The target is the Ben and cat operon transcriptional regulator from Blautia, possibly just one domain of it.

Target sequence: MDLKQLQYFVACAQTGSFSDATKVLYSTQPSVSKVIKSLEDTLGMQLFERLPRGIRLTVQGQKVYHYACRITNEIDVLENMASRRLLTVKYKL

Starting antibody Fv, numbered sequentially along each chain: VH: EVQLLESGGGLVQPGGSLRLSCAASGFTFSLFSMAWVRQAPGKGLEWVSRIITNYEVTHYADSVKGRFTISRDNSKNTLYLQMNSLRAEDTAVYYCAGERAHRFGFVYLSLHYGFAHWGQGTLVTVSS VL: DIQMTQSPSSLSASVGDRVTITCRASQSIIYFLAWYQQKPGKAPKLLIYKASNLHTGVPSRFSGSGSGTEFSLTISGLQPDDFATYYCQQFLGPPFTFGQGTKVEIK

All structures and binding changes here are computed predictions, not laboratory measurements.

## Round 1: H:Y113

Change: H:Y113->G. Predicted effect on the binder's hold on the target: neither tighter nor looser. (H: and L: mark the binder's heavy and light chains; residues without a prefix are the target's.)

This CDR-H3 tyrosine hydrogen bonds to N73 and rests against Y91. Glycine only grazes Y91, and nearby H:L111 loses contact with C69 and T72. These contacts appear dispensable, but removing them gains nothing, so the starting design remains the running best.

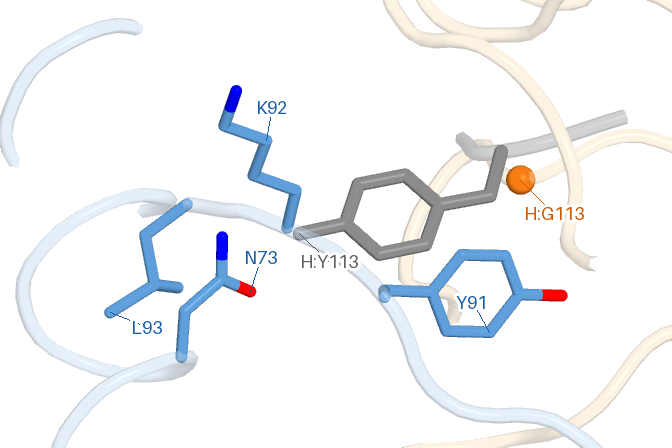
H:Y113->G near N73 and Y91, with the old side chain in gray, the new one in orange and target residues in blue. Throughout, dashed lines are the polar contacts of just the one model drawn; the description keeps to bonds found in a majority of the models.

## Round 2: H:G105 and H:L111

Together, H:G105->L and H:L111->S are likely to benefit binding relative to the running best.

In CDR-H3, H:G105 merely brushes Q7 and E79, whereas leucine lies against L3 and Q7 and makes a backbone hydrogen bond to Q7. H:S111 gives up the old leucine's contacts with C69, T72 and N73. The pose shifts, with H:H102 gaining a hydrogen bond to N73 and H:R103 no longer packing against E79. Covering the target's first helix with a nonpolar side chain plausibly helps, though neither substitution is tested alone. Both are carried forward.

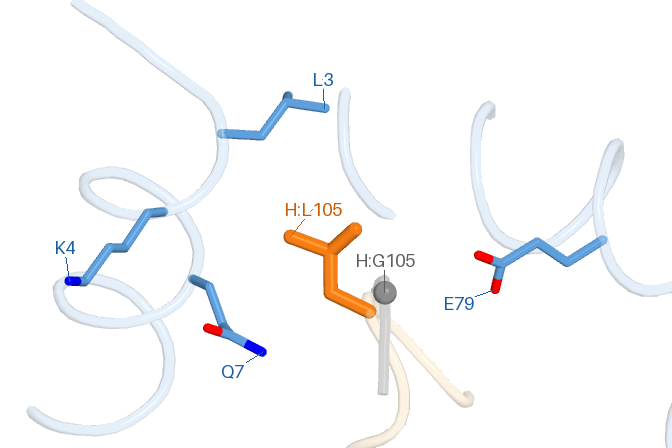
H:G105->L with target residues L3, K4, Q7 and E79.

## Round 3: H:F104

For H:F104->L, predicted affinity declines from the running best.

The CDR-H3 phenylalanine sits among Q7, T72 and I75, bridging separate helices. Leucine keeps Q7 and T72 but trades I75 for V10, and the pose moves. H:L105 loses its L3 contact and its bond to Q7, while H:H102 loses a hydrogen bond to D76. A new bond from H:H112 to Q14 does not compensate. The broad, flat ring probably seats the surrounding loop better than a branched side chain, and it stays.

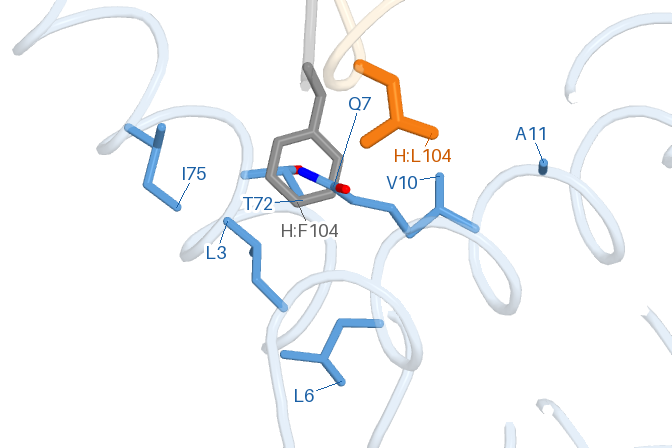
H:F104->L amid target residues including Q7, V10, T72 and I75.

## Round 4: H:S110

Should the binder carry H:S110->G, its affinity is expected to hold steady.

This CDR-H3 residue hydrogen bonds to Q14 through its backbone, which glycine does too. The serine hydroxyl therefore seems to add little. The running best is unchanged.

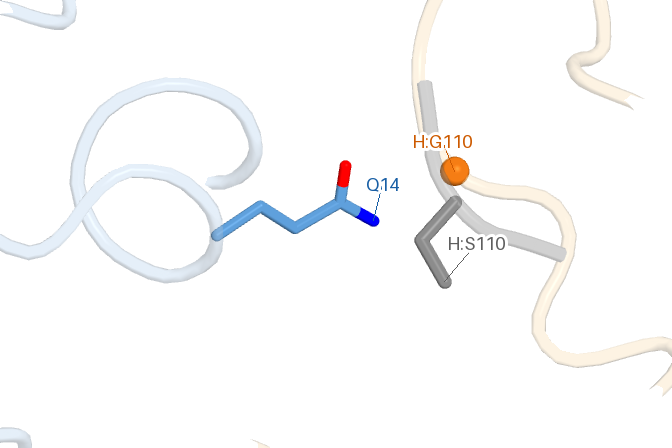
H:S110->G beside target Q14.

## Round 5: H:L105 and H:S110

The changes are H:L105->G and H:S110->N, and the modelled hold on the target is far looser.

Returning to glycine removes the packing against L3 and Q7 and the backbone bond to Q7, leaving a faint touch on E79. Asparagine keeps the backbone bond to Q14 and adds packing there. Since the lost contacts all belong to H:105, that substitution is the likelier cause, although the pair cannot be separated. Neither is kept.

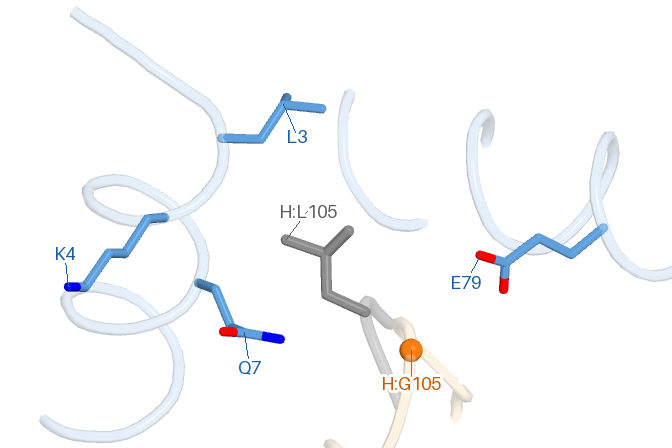
H:L105->G with target residues L3, K4, Q7 and E79.

## Round 6: H:I52

Relative to the running best, H:I52->L is likely neutral for binding.

This CDR-H2 isoleucine lies at the edge of the interface, just reaching Q14 and T15. Leucine is similarly distant from T15 and V24, and H:H102 loses its hydrogen bond to D76. Exchanging similar nonpolar side chains at such a loose contact apparently matters little. Isoleucine is retained.

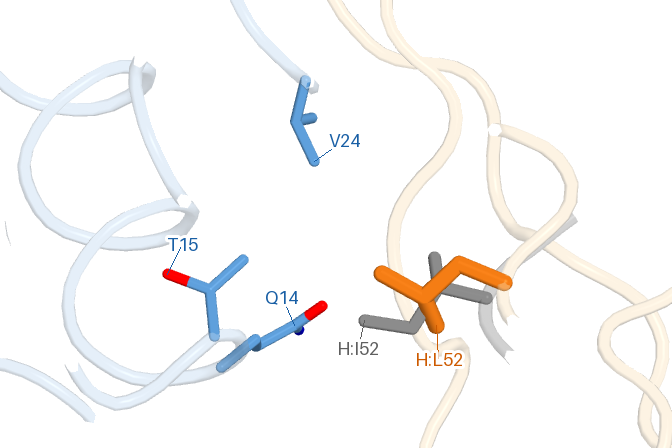
H:I52->L near target residues Q14, T15 and V24.

## Round 7: H:L109

With H:L109->S, computed affinity declines steeply from the running best.

The CDR-H3 leucine covers V10 and A11, a small nonpolar patch on the first helix. With serine, the complex can no longer be modelled reliably, so there are no new contacts to interpret. A short, polar side chain presumably cannot shield this patch from water as leucine does. The substitution is dropped.

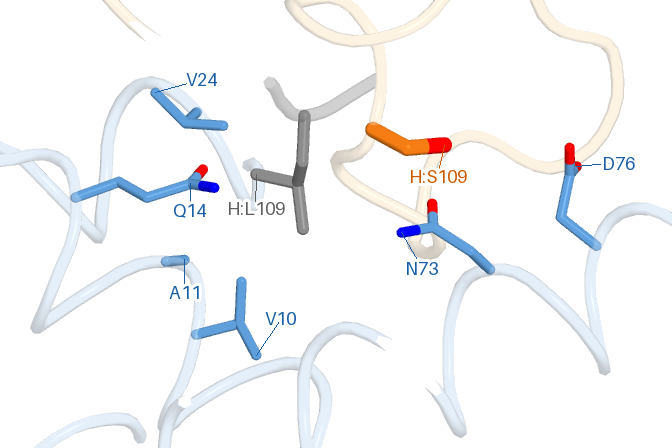
H:L109->S with nearby target residues including V10, A11, Q14 and V24.

## Round 8: H:F104 and H:L109

Should the binder carry both H:F104->L and H:L109->Y, its affinity is predicted to fall sharply.

The pair replaces the ring among Q7, T72 and I75 along with the leucine over V10 and A11, and no trustworthy pose emerges. H:F104->L was already unfavorable alone. The deeper fall suggests that tyrosine adds harm, perhaps by being too bulky for the patch. Both are discarded.

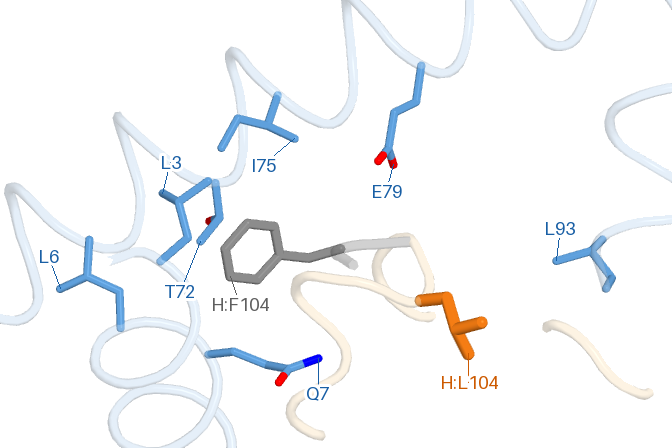
H:F104->L, with the variant laid onto the earlier design's pose, near L3, Q7, T72 and I75.

## Round 9: H:L109

Change: H:L109->H. Predicted effect on the binder's hold: much looser.

Again the leucine over V10 and A11 is replaced, and again the binder's placement becomes uncertain. Histidine is much closer to leucine in size than serine is, but it is flat and polar. Taken together, the serine, tyrosine and histidine variants suggest that this site needs both a nonpolar surface and a suitable shape. Leucine stays.

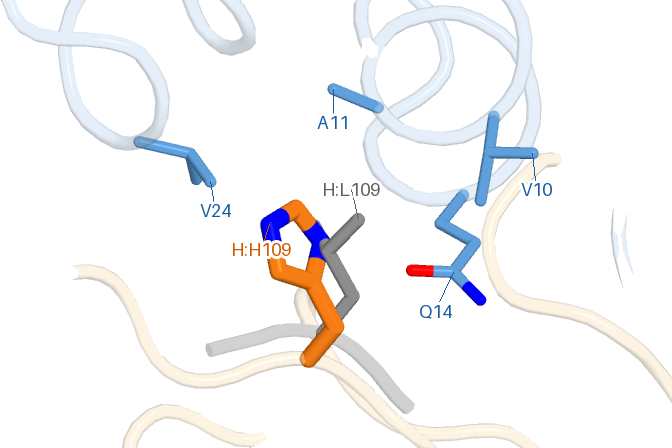
H:L109->H with target residues V10, A11, Q14 and V24.

## Round 10: L:I30

L:I30->L is likely to leave binding about level with the running best.

In CDR-L1, either side chain leans against Q62 and H66. The neighboring L:Y31 loses its hydrogen bond to H66, while H:H102 gains packing and a hydrogen bond at T72. This site seems to accept either branching pattern, and the other changes may offset each other. The substitution is not carried forward.

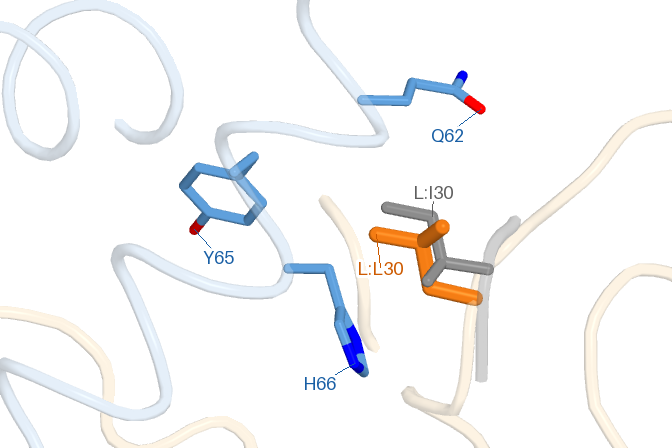
L:I30->L beside target residues Q62, Y65 and H66.

## Round 11: H:R103 and H:F104

For H:R103->H with H:F104->Y, predicted affinity drops far below the running best.

In CDR-H3, H:R103 makes a backbone hydrogen bond to D76, and H:F104 nestles among Q7, T72 and I75. The variant yields no dependable pose. Histidine is shorter than arginine and mostly uncharged, which may suit the acidic D76 and E79 less well, while tyrosine may push a hydroxyl into a snug site. Either or both could be responsible, and neither is kept.

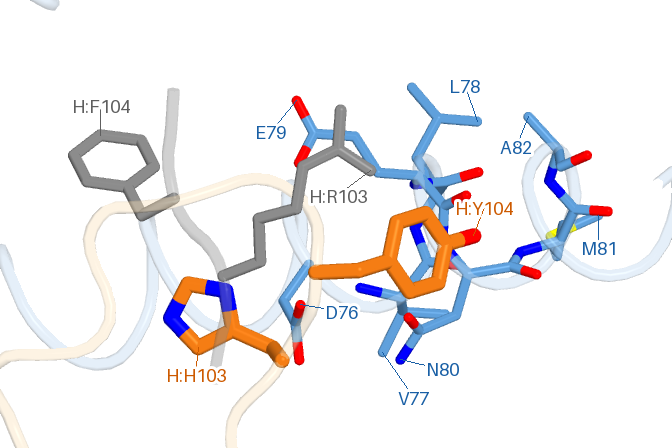
H:F104->Y and H:R103->H, with the variant laid onto the earlier design's pose, near D76, E79 and N80.

## Round 12: H:L105 and H:S110

Should the binder carry H:L105->M and H:S110->D, its affinity is expected to rise.

Methionine preserves leucine's contacts with L3 and Q7, including the backbone bond, and also reaches K4. Its longer, flexible side chain may follow the helix surface more closely. Aspartate keeps the backbone bond to Q14 and adds packing against it, although asparagine did the same in the unfavorable pair of round 5. The gain cannot be assigned to either substitution alone. Both enter the running best.

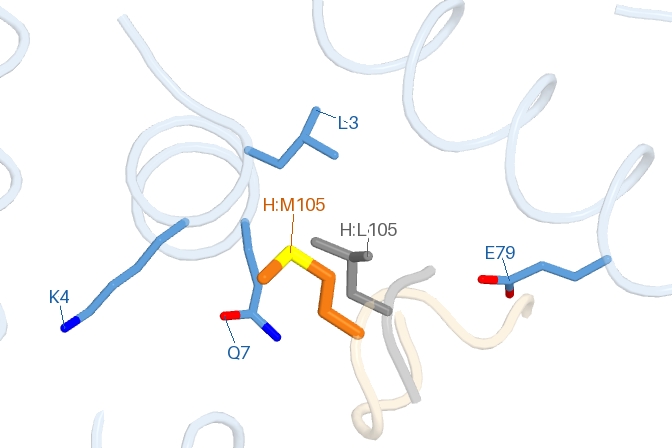
H:L105->M with target residues L3, K4, Q7 and E79.

## Round 13: H:M105 and H:Y113

The changes are H:M105->N and H:Y113->I, and the predicted hold on the target is looser.

Asparagine retains the packing and backbone bond at Q7 but loses L3 and K4. Isoleucine fails to maintain the tyrosine's contact with Y91. Because glycine was tolerated at H:113 in the starting design, the shorter, polar residue at H:105 is the stronger suspect, though this is not isolated. The running best stands.

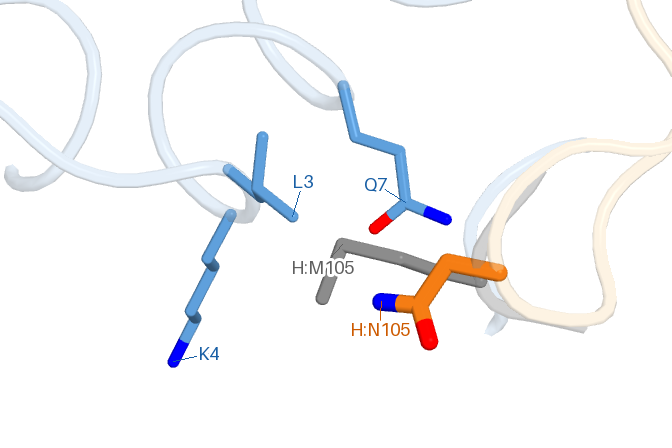
H:M105->N beside target residues L3, K4 and Q7.

## Round 14: H:Y108

H:Y108->V is likely detrimental to binding relative to the running best.

Both tyrosine and valine at this CDR-H3 position only skim V24, so their direct contacts do not explain the result. Elsewhere, H:H102 stops packing against N73. The tyrosine may help support the loop's shape, which would let it matter without much contact of its own. It is retained.

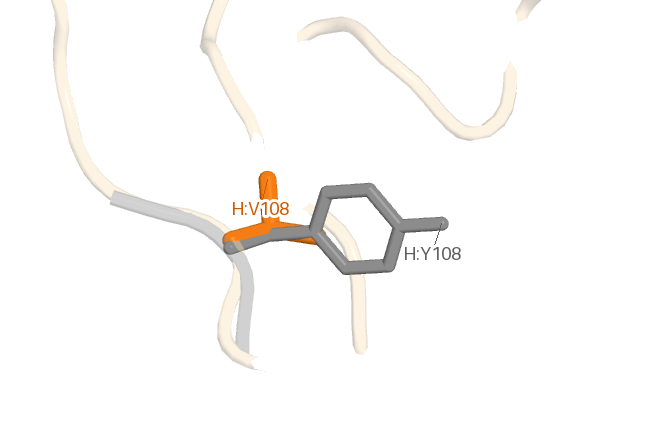
H:Y108->V, with no target residue close enough to be drawn.

## Round 15: H:Y108 and L:Y49

With H:Y108->F and L:Y49->F, computed affinity shows a large decline from the running best.

Each substitution removes only a hydroxyl. H:F108 still just grazes V24. The framework residue L:Y49, however, rests against Y91 and hydrogen bonds to the backbone of K92, whereas phenylalanine keeps no stable target contact. The pose shifts, and H:M105 loses K4. The L:Y49 hydroxyl may secure the target's C-terminal loop, but H:108 was sensitive in round 14 and could share the blame. Both tyrosines stay.

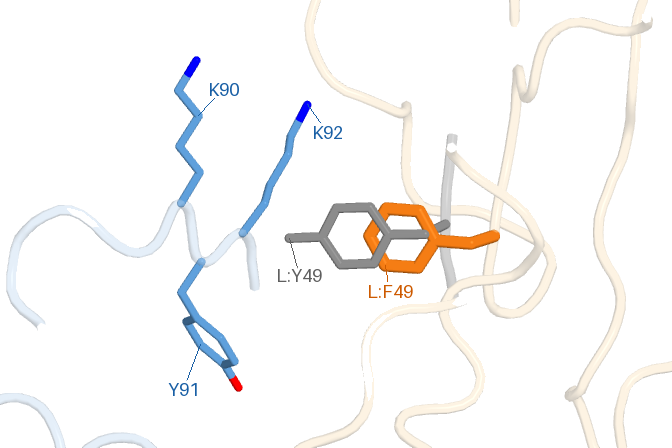
L:Y49->F beside target residues K90, Y91 and K92.

## Round 16: H:I52

Should the binder carry H:I52->M, its affinity is predicted to rise.

In the running best, this CDR-H2 isoleucine has no persistent target contact. Methionine just reaches Q14 and T15, while H:E56 loses its contact with K23. These small changes do not clearly explain the gain, particularly as leucine also grazed T15 without benefit. The substitution is carried forward.

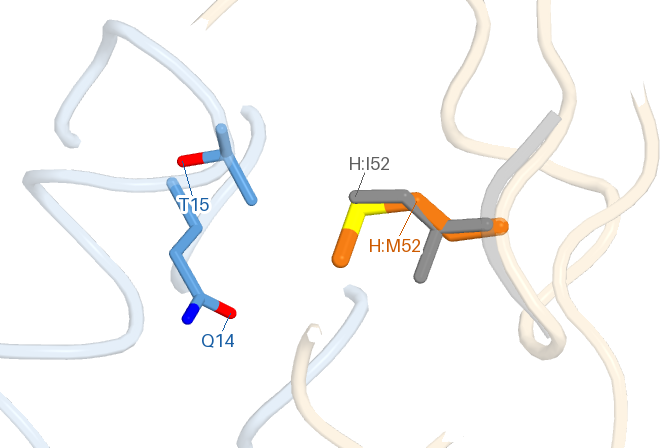
H:I52->M near target residues Q14 and T15.

## The resulting design

The best design overall comes from round 16 and differs from the start by H:I52->M, H:G105->M, H:S110->D and H:L111->S. It is predicted to bind far better than the starting design, with a confidently modelled interface.

Final sequence: VH: EVQLLESGGGLVQPGGSLRLSCAASGFTFSLFSMAWVRQAPGKGLEWVSRIMTNYEVTHYADSVKGRFTISRDNSKNTLYLQMNSLRAEDTAVYYCAGERAHRFMFVYLDSHYGFAHWGQGTLVTVSS VL: DIQMTQSPSSLSASVGDRVTITCRASQSIIYFLAWYQQKPGKAPKLLIYKASNLHTGVPSRFSGSGSGTEFSLTISGLQPDDFATYYCQQFLGPPFTFGQGTKVEIK

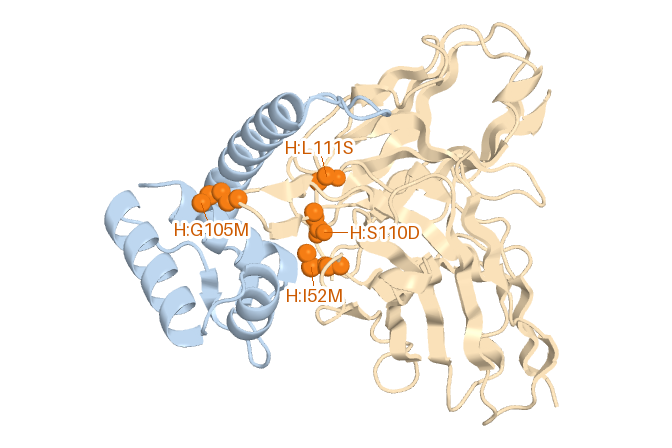
The whole final complex, with the target in pale blue, the binder in pale orange and side chains that differ from the start as orange spheres.

## What this target wants from a binder

The predictions favor a CDR-H3 that lays nonpolar side chains along the target's first helix. The clearest preferences are leucine at H:109, over V10 and A11, and phenylalanine at H:104, among L3, Q7, T72 and I75. Paired substitutions also point to a sizeable nonpolar residue at H:105, with methionine covering L3, K4 and Q7.

Around this core, the final model pairs H:R100 with D76 and H:R103 with E79 in salt bridges, and places L:Y49 against Y91 and the K92 backbone. These are worth preserving, although none was tested alone. Tyrosine at H:108 and methionine at H:52 are favored despite little direct contact. There appears to be more freedom at H:110, whose bond to Q14 uses the backbone, at H:113, which tolerated glycine, and at L:30, which accepts leucine or isoleucine.

The predictions argue against polar or aromatic replacements at H:109, leucine at H:104 and valine at H:108. Less directly, they also discourage small or polar residues at H:105, changing H:R103 and H:F104 together, and removing the hydroxyls of H:Y108 and L:Y49 together.